# Supplementary Note: Mutational analysis of a nanobody against a PARP-type domain-containing protein from *Aspergillus*

## Sequences and basis of the predictions

The target was a PARP-type domain-containing protein from *Aspergillus*; the sequence used may be one domain of it. The binder was a nanobody of 115 residues. Both chains were numbered sequentially, so the nanobody positions do not follow an antibody numbering scheme.

Target sequence: MPSYRLEQASTGRAGCQNKECKDEKVKIAKGELRLGTWVDTERIQAFFWRHWGCVTPRIIASLNENLGDDDEKDYEQLDGFEDLTPENQEKVKKALEQGHVDDKEWKGDIEMNRPGKNGFRKRGSKKKTAAAEVCLTITTM

Starting binder sequence: EVQLVESGGGLVQTGDSLRLSCAASGSLDEYPLLAWFRQAPGKQRELVARVTRKDRAKYADFAKVRFTISRDTAKQTVYLQMSSLRPEDTAVYYCAVVDKMRPYWGQGTQVTVSS

Here is the predicted structure of the unmutated complex.
């Protein structure tokens, strides 16, 4: 099972693992809600972080697989959830209930921000550079 | 904190049934998921089945038809009913609780299915 952690970022030093953010070397600002995925290989043992708006519906589904009953989810099982602000706790709960982050926070194509969708951009998008610019603009807020 | 002790394993023949039991030293109600995993020699440990506090079960594809996970909240015990056993079911079977999205295991019980 993947290990996840939720935080308001403690520094502004970590990058976002979303491909577009990674390619543009976008950092996660101090205090931003972020999701960490634990990577444990022979050479790497670290959390890799994403802006909350870069958390895909596939990742939300993965989180939900381990929270117990869908009508009585155990949010305290999410590592770091108890340390989030009440506002960020509500953002996380809403995302888990609906199966995707709020459209206002989502940094990808809206069509991809729905349960069952995989990825950040609609396949065949013709605005590769423009998509990167939009992501960078939104995620630096 | 909670200790888990699996039992009910043994040597059986293809087509046999077997019920595994997992006794807990304390309350299982604190955990959102209880599970059975198995590990065959030389293979990675894999999920067999899991059950929620409300007794909603989910199974790996190989287990969907032949295995049933259940729990007895009064006895703080988790069961795995296995039927139509095959040699490929030979493994050590582990009972687990899930805490902070990580499984924590008992010592396991060996199940060996001869052809």
């Amino acid at each position: 099972m993947p290990s996840y952690r939720l935080e308001q970022a403690s520094t502004g030093r970590a990058g976002c693992q979303n491909k577009e953010c990674k390619d543009e070397k976008v950092k996660i600002a101090k205090g931003e809600l972020r999701l960490g995925t634990w990577v444990d290989t022979e050479r790497i043992q670290a959390f890799f972080w994403r802006h909350w708006g870069c958390v895909t519906p596939r990742i939300i589904a993965s989180l939900n697989e381990n929270l117990g009953d869908d009508d009585e989810k155990d949010y305290e099982q999410l590592d770091g959830f108890e340390d989030l602000t009440p506002e960020n706790q509500e953002k996380v709960k809403k995302a888990l209930e609906q199966g995707h982050v709020d459209d206002k926070e989502w940094k990808g194509d809206i069509e991809m921000n729905r349960p069952g969708k995989n990825g950040f951009r609609k396949r065949g998008s013709k605005k590769k550079t423009a998509a990167a610019e939009v992501c960078l603009t939104i995620t630096t807020m | 904190e909670v200790q888990l002790v699996e039992s009910g394993g043994g040597l059986v023949q293809t087509g046999d049934s077997l019920r595994l039991s997992c006794a807990a030293s304390g309350s299982l109600d604190e955990y959102p998921l209880l599970a059975w995993f198995r590990q065959a020699p030389g293979k990675q440990r894999e999920l067999v089945a899991r059950v929620t506090r409300k007794d909603r079960a989910k199974y790996a594809d190989f287990a969907k038809v032949r295995f049933t996970i259940s729990r007895d909240t009064a006895k703080q015990t988790v069961y795995l009913q296995m039927s139509s056993l095959r040699p490929e079911d030979t493994a050590v079977y582990y009972c687990a609780v899930v805490d902070k999205m990580r499984p924590y295991w008992g010592q396991g019980t060996q199940v060996t299915v001869s052809s």

Every effect reported here rests on how a structure prediction model scored the interface. The structures were likewise computed, and nothing was measured. Each mutant was compared with the template, meaning the most favorably predicted design at that point, and replaced it only when predicted to be better.

## The target site and the starting interface

The site combined an acidic loop, running roughly from target Gly68 to Gly80, with helical residues on either side of it (Glu65, Asn66, Leu67, Gln77, Glu82) and the target's N-terminal segment, Met1 to Tyr4. It therefore offered many negative charges beside a smaller nonpolar area.

In the starting model, the binder's CDR2 faced the acids. Arg50 paired with target Glu65, Arg53 with Asp74, Lys54 with Asp71 and Glu72, and Arg56 with Asp69 and Asp71. Thr52 lay against Gly68 and hydrogen-bonded to Asp69. In CDR1, Pro32 touched Gln77 and Leu33 touched Asn66 and Gly68. In CDR3, Lys100 formed a salt bridge with Glu82 and hydrogen bonds at Glu76 and Gln77, while Met101 sat against Tyr4, Leu63 and Asn66.

## Asp99Glu + Arg102Glu

Bearing the Asp99Glu + Arg102Glu substitutions, the binder was predicted to bind the target much less strongly. Both residues belonged to CDR3 and made only marginal contacts in the template, Asp99 with target Gln77 and Arg102 with Ser3. The mutant's placement was too uncertain for new contacts to be read. Replacing a positive charge with a negative one at position 102 probably suited this acidic target poorly, but the two mutations were not separated. The template was unchanged.

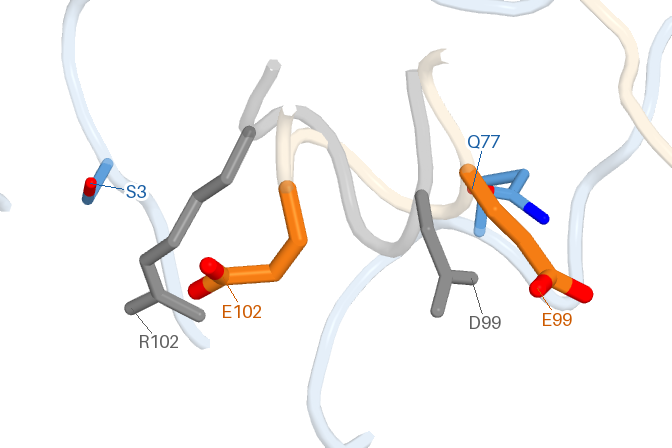
Close-up of Asp99Glu and Arg102Glu laid onto the earlier pose, with the old side chains gray, the new ones orange, and target residues Ser3 and Gln77 blue. Dashes in these pictures mark polar contacts in a single prediction; only those that persist from model to model count as bonds in the text.

## Lys54Arg + Arg56Lys

For binding to the target, Lys54Arg + Arg56Lys was predicted to be harmful. In the template, Lys54 paired with target Asp71 and Glu72 and made a hydrogen bond to Asp69 through its own backbone; Arg56 paired with Asp69 and Asp71. Both mutations kept the positive charge, so charge alone did not account for the loss. No dependable mutant pose was available to show which contacts had suffered. The template was retained.

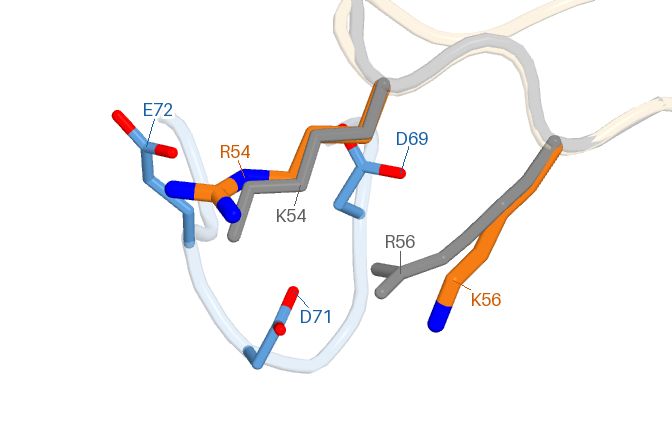
Close-up of Lys54Arg and Arg56Lys laid onto the earlier pose, with target residues Asp69, Asp71 and Glu72.

## Lys54Arg

Relative to the template, the Lys54Arg mutant was predicted to bind worse. This single mutation altered the same CDR2 residue while leaving Arg56 in place. Arginine is also positively charged but has a bulkier head group, which may have fitted less well among target Asp69, Asp71 and Glu72 in this context. That remained an inference, because the mutant's arrangement was not predicted reliably. The template still carried Lys54.

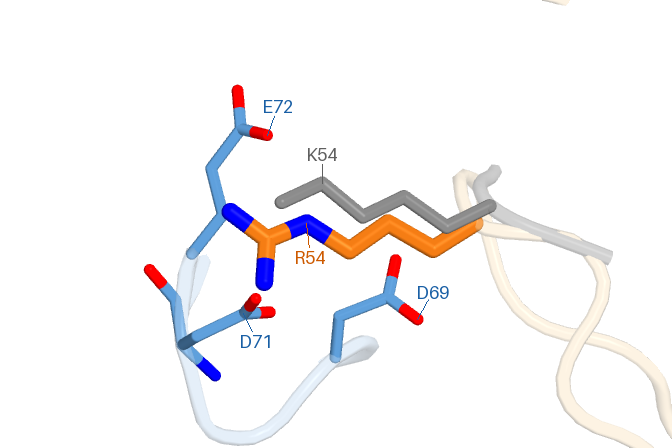
Close-up of Lys54Arg laid onto the earlier pose, with target residues Asp69, Asp71 and Glu72.

## Asp99His

The Asp99His mutant was classified, by prediction, as affinity-enhancing. His99 touched target Gln77 as lightly as Asp99 had, so its direct contact did not explain the gain. Removing a negative charge close to an acidic surface may have helped. Elsewhere, Arg53 exchanged its salt bridge with Asp74 for one with Asp70, Lys100 came against Asp79, and Met101 gained a hydrogen bond to Ser3 through its backbone. Lys54 lost its backbone hydrogen bond to Asp69 and its packing against Glu72. Asp99His entered the template.

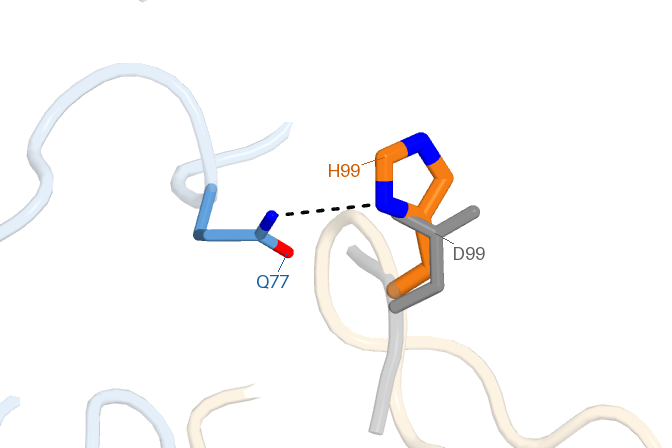
Close-up of Asp99His, with target residue Gln77.

## Lys100Arg

Bearing the Lys100Arg substitution, the binder was predicted to bind the target less strongly. Arg100 preserved the side-chain hydrogen bond to the backbone of target Glu76, the hydrogen bond from its own backbone to Gln77, and the salt bridge with Glu82. It even added a salt bridge with Asp79. Phe37 also gained contact with Met1, while Lys54 lost its salt bridge with Asp71. These local contacts did not explain the poorer prediction. Lys100 stayed in the template.

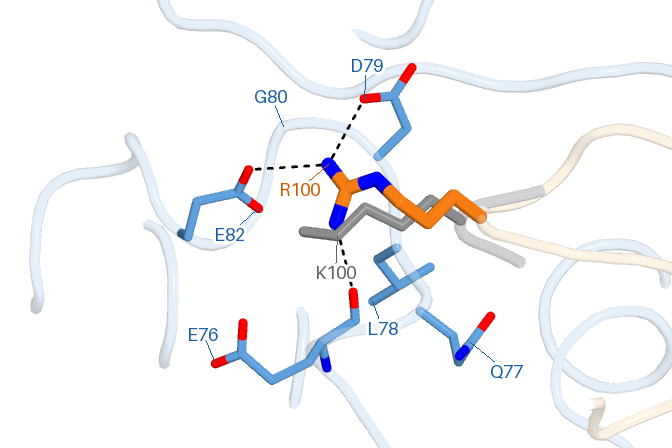
Close-up of Lys100Arg, with target residues Glu76, Gln77, Leu78, Asp79, Gly80 and Glu82.

## Arg53His + Lys100Arg

For binding to the target, Arg53His + Lys100Arg was predicted to be very harmful. Arg53 in CDR2 had packed against and paired with target Asp70; Lys100 held the contacts just described. The predicted drop was larger than for Lys100Arg alone on the same template, suggesting that Arg53His added to the damage. Histidine is shorter than arginine and often uncharged, making it a weaker partner for an acid. The mutant's contacts could not be assigned with confidence, and the template did not change.

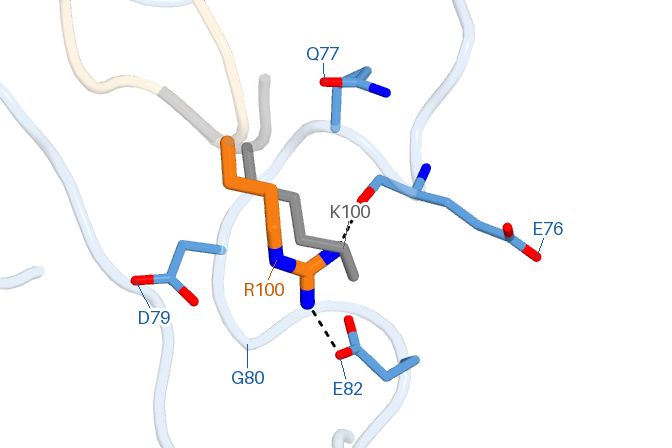
Close-up of Lys100Arg from this double mutant, with target residues Glu76, Gln77, Asp79, Gly80 and Glu82.

## Pro32Arg + Thr52Val

Relative to the template, the Pro32Arg + Thr52Val mutant was predicted to bind far worse. Pro32 in CDR1 had rested against target Leu67 and Gln77, and Thr52 in CDR2 against Gly68. Arginine placed a long, charged side chain where a compact nonpolar one had met a leucine, a plausible source of trouble. Valine removed a hydroxyl, although Thr52 was not using it for a hydrogen bond in this template. The model gave no trustworthy mutant pose, and the two effects could not be divided. Both original residues were kept.

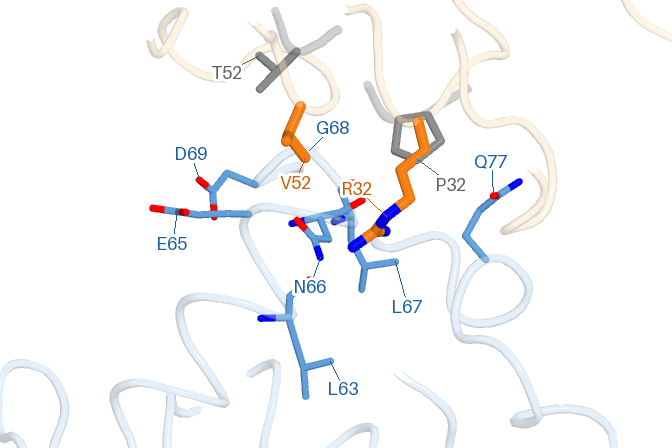
Close-up of Pro32Arg and Thr52Val laid onto the earlier pose, with target residues Leu63, Glu65, Asn66, Leu67, Gly68, Asp69 and Gln77.

## Lys54Arg + Arg102Asp

The Lys54Arg + Arg102Asp mutant was classified, by prediction, as strongly affinity-reducing. Lys54 had formed a salt bridge with target Asp71, while Arg102 had only grazed Ser3. Position 102 again exchanged a positive charge for a negative one, likely unfavorable near so many target acids. Its share of the loss was not isolated from that of Lys54Arg, and the interface was not resolved clearly enough to help. The template was left as it was.

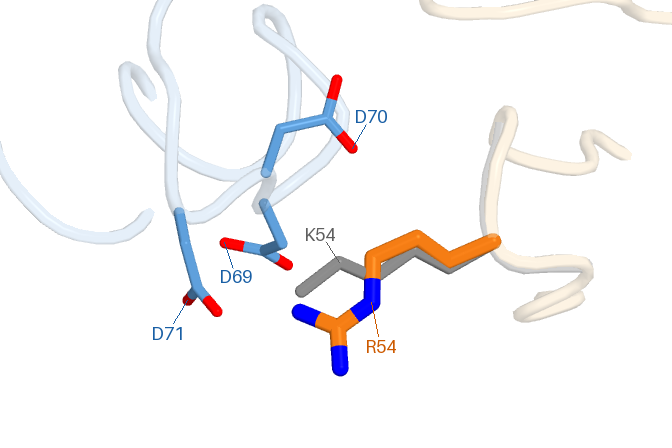
Close-up of Lys54Arg from this double mutant laid onto the earlier pose, with target residues Asp69, Asp70 and Asp71.

## Pro32Leu + His99Tyr

Bearing the Pro32Leu + His99Tyr substitutions, the binder was predicted to bind the target much less strongly. Pro32 had contacted target Leu67 and Gln77; His99 had brushed Gln77. Leucine was nonpolar like proline, so polarity did not explain a loss at position 32. Tyrosine was larger than histidine and may have been harder to accommodate, but neither mutation was tested alone and the predicted placement was unreliable. Pro32 and His99 remained in the template.

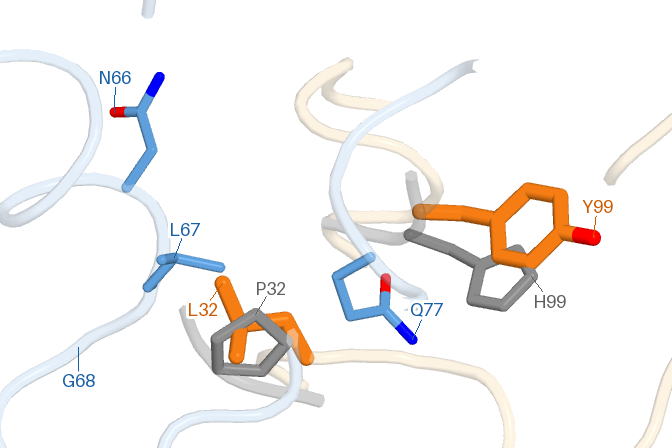
Close-up of Pro32Leu and His99Tyr, with target residues Asn66, Leu67, Gly68 and Gln77.

## Lys100Ser + Met101Ala

For binding to the target, Lys100Ser + Met101Ala was predicted to be very harmful. Lys100 had supplied the salt bridge with target Glu82 and the hydrogen bonds at Glu76 and Gln77. Met101 had packed against Tyr4, Asn66, Leu67 and Leu78, with a backbone hydrogen bond to Ser3. Serine lacked the charge needed for the salt bridge, and alanine offered much less nonpolar surface. Both losses probably mattered, though their shares were unknown and no firm pose emerged. The template was unaltered.

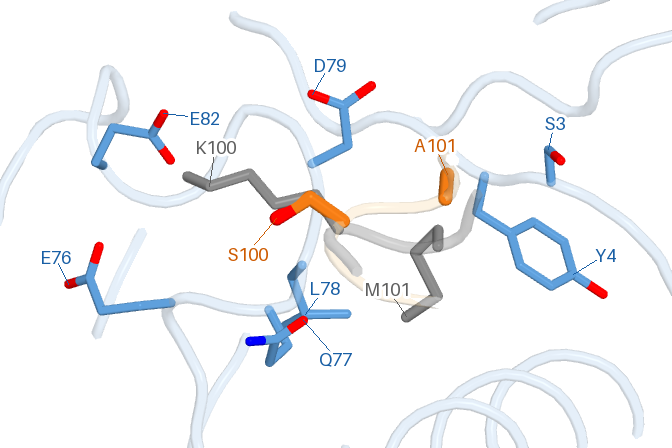
Close-up of Lys100Ser and Met101Ala laid onto the earlier pose, with target residues Ser3, Tyr4, Glu76, Gln77, Leu78, Asp79 and Glu82.

## Thr52Asn

Relative to the template, the Thr52Asn mutant was predicted to bind better. Thr52 had only packed against target Gly68; Asn52 kept that contact and added a side-chain hydrogen bond to the Gly68 backbone. This extra polar contact was the likeliest reason for the gain. Nearby, Lys58 moved its salt bridge from Glu65 to Asp69, and Met101 gained contact with Leu63, while Lys54 lost its salt bridge with Asp71. Asn52 joined His99 in the template.

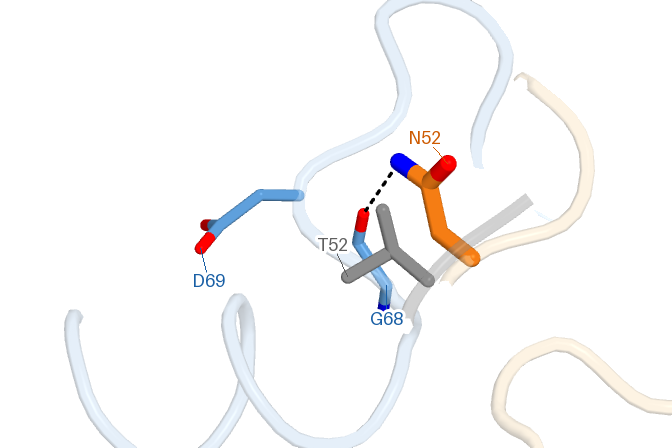
Close-up of Thr52Asn, with target residues Gly68 and Asp69.

## Asn52Gln

The Asn52Gln mutant was classified, by prediction, as strongly affinity-reducing. Glutamine carries the same amide group as asparagine on a longer side chain. Asn52 had both packed against target Gly68 and hydrogen-bonded to its backbone, so the added length probably disturbed a close fit. The mutant's own contacts were too uncertain to confirm this. Asn52 was retained.

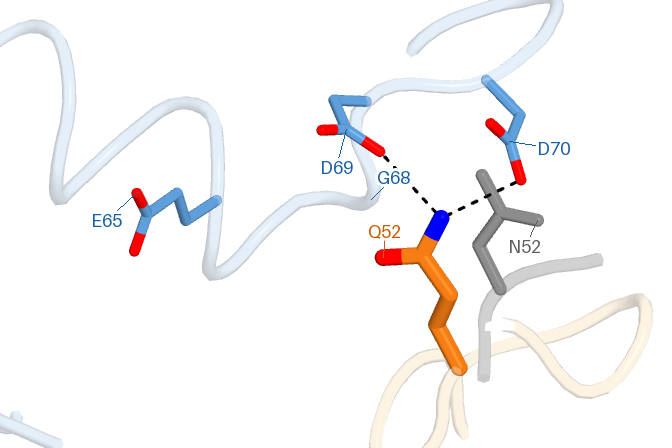
Close-up of Asn52Gln, with target residues Glu65, Gly68, Asp69 and Asp70.

## Val98Pro + Pro103Ala

Bearing the Val98Pro + Pro103Ala substitutions, the binder was predicted to bind the target much less strongly. Val98 had packed against target Met1, and Pro103 had lightly touched Ser3. One mutation introduced a rigid proline into CDR3 and the other removed one, so an altered loop shape was a reasonable suspicion. It could not be checked without a reliable pose, nor assigned to either position. The template kept Val98 and Pro103.

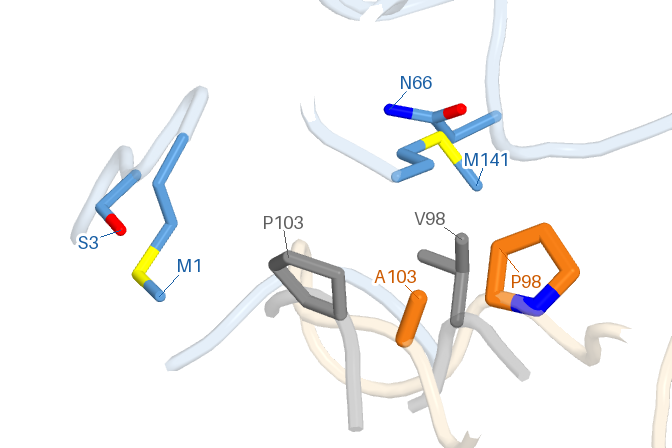
Close-up of Val98Pro and Pro103Ala, with target residues Met1, Ser3, Asn66 and Met141.

## Lys54Arg + Lys100Arg

For binding to the target, Lys54Arg + Lys100Arg was predicted to be beneficial. Lys54 had only packed against target Asp70; Arg54 kept that contact and added a salt bridge. Arg100 retained the hydrogen bonds at Glu76 and Gln77 and the Glu82 salt bridge, gained one with Asp79, and gave up packing against Gln77. Glu30 gained a backbone hydrogen bond to Gln77, Arg50 packed against Glu65, and Val98 against Asn66, while His99 lost a hydrogen bond to Gln77.

The added acid pairing may have contributed. Each mutation had been predicted unfavorable alone on an earlier template, so the benefit appeared to depend on context. Both arginines entered the template.

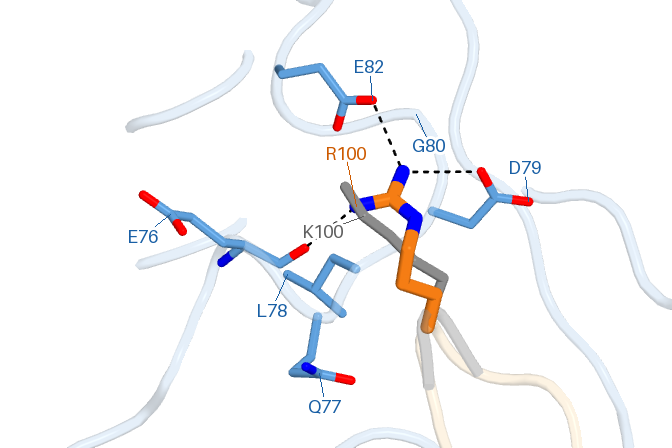
Close-up of Lys100Arg from this double mutant, with target residues Glu76, Gln77, Leu78, Asp79, Gly80 and Glu82.

## Arg56Lys + Ala96Met

Relative to the template, the Arg56Lys + Ala96Met mutant was predicted to bind better. Position 56 had no lasting target contact before or after the change. In CDR3, Ala96 had scarcely reached target Met1, whereas Met96 packed against it. The larger nonpolar side chain offered a plausible reason for the gain, but the pair was never separated. Arg54 also gained a salt bridge with Glu72, while Val98 and Trp105 lost their contacts with Met1. Both mutations were carried forward.

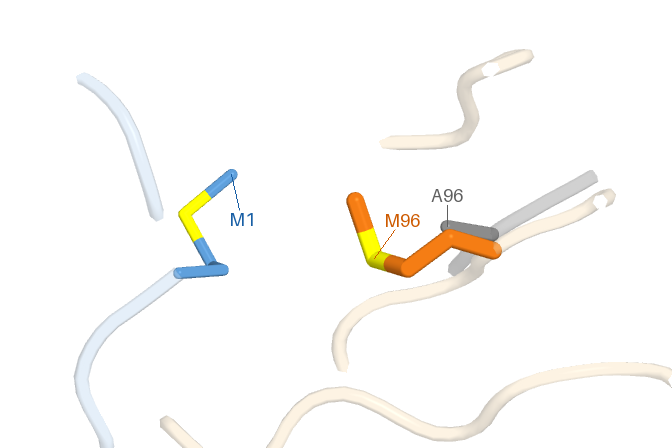
Close-up of Ala96Met, with target residue Met1.

## Arg102Pro

The Arg102Pro mutant was classified, by prediction, as strongly affinity-reducing. Arg102 had made only a slight contact with target Ser3, which did not account for so large an effect. Loss of its positive charge was one possible cause, in line with the results for the two acidic replacements. The mutant's position on the target was not predicted firmly enough to say more. Arg102 stayed.

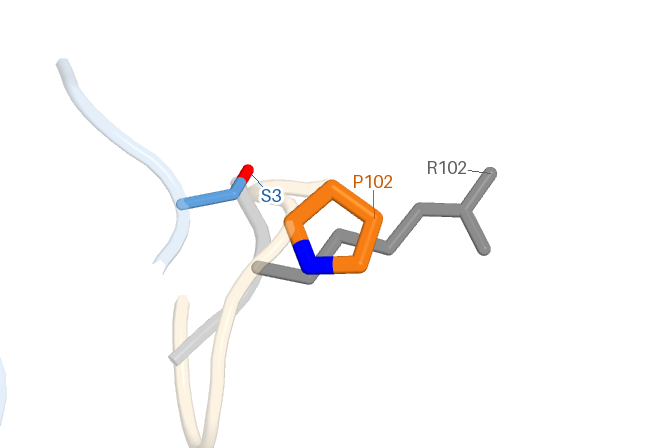
Close-up of Arg102Pro laid onto the earlier pose, with target residue Ser3.

## Glu30Phe + Asn52His

Bearing the Glu30Phe + Asn52His substitutions, the binder was predicted to bind the target much less strongly. Glu30 in CDR1 had hydrogen-bonded to target Gln77 through its backbone, and Asn52 had held Gly68. Histidine's ring was bulkier than asparagine's side chain and may have crowded the glycine, as the longer glutamine may also have done. The contribution of Glu30Phe was unknown, and the model offered no secure view of the altered interface. The template again remained in place.

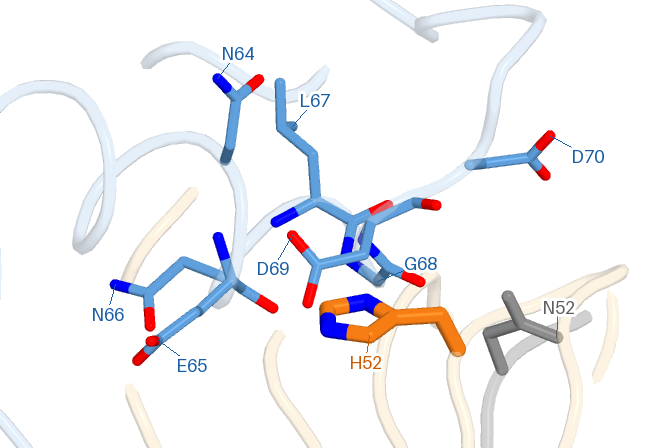
Close-up of Asn52His from this double mutant laid onto the earlier pose, with target residues Asn64, Glu65, Asn66, Leu67, Gly68, Asp69 and Asp70.

## The final design

The overall best design was the template carrying Thr52Asn, Lys54Arg, Arg56Lys, Ala96Met, Asp99His and Lys100Arg. It was predicted to bind far better than the starting binder, with a confidently modelled interface.

Final binder sequence: EVQLVESGGGLVQTGDSLRLSCAASGSLDEYPLLAWFRQAPGKQRELVARVNRRDKAKYADFAKVRFTISRDTAKQTVYLQMSSLRPEDTAVYYCMVVHRMRPYWGQGTQVTVSS

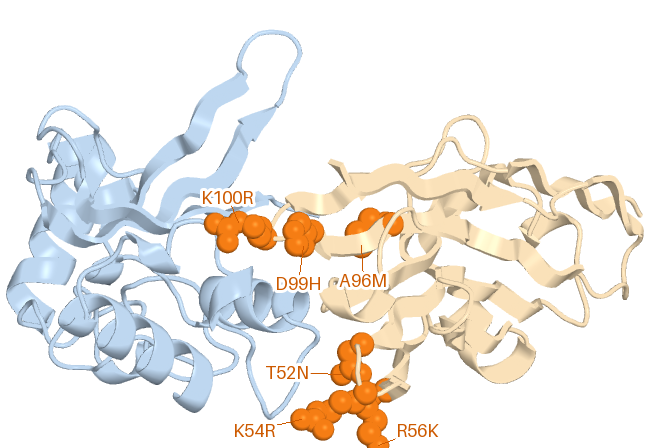
The whole final complex, with the target pale blue, the binder pale orange, and the side chains that differ from the start shown as orange spheres.

## What this target wants from a binder

The predictions favored a positively charged CDR2 facing the target's acidic loop. In the final model, Arg50 paired with target Glu65 and Asp69, Arg53 with Asp74, Arg54 with Asp70 and Glu72, and Lys58 with Asp69. Arginine was not always preferable to lysine, however: at positions 54 and 100 its predicted value changed with the surrounding design. Position 53 appeared to need a full positive charge, although histidine was tried there only alongside Lys100Arg.

Position 52 favored a short side chain able to hydrogen-bond to the Gly68 backbone. Asparagine was predicted to suit it better than threonine, whereas glutamine was strongly unfavorable; valine and histidine also appeared in poorly predicted mutants, but never alone.

In CDR3, position 100 favored a long, positive side chain reaching Glu76 and Glu82, and position 101 a sizable nonpolar one against Tyr4, Asn66, Leu67 and Leu78. The case against small replacements there came from one double mutant. Methionine at position 96 was a promising partner for Met1, with the same reservation about a paired change. Histidine was favored over aspartate at position 99.

The predictions also favored leaving Arg102 alone: proline was strongly unfavorable by itself, and both acidic replacements occurred in poorly predicted pairs. Pro32, Val98 and Pro103 merited caution too, since every mutant altering them was predicted to be much worse, though always with a second change. Overall, the predictions favored matching the acids with positive charge, filling the nonpolar patch, and avoiding added bulk beside Gly68.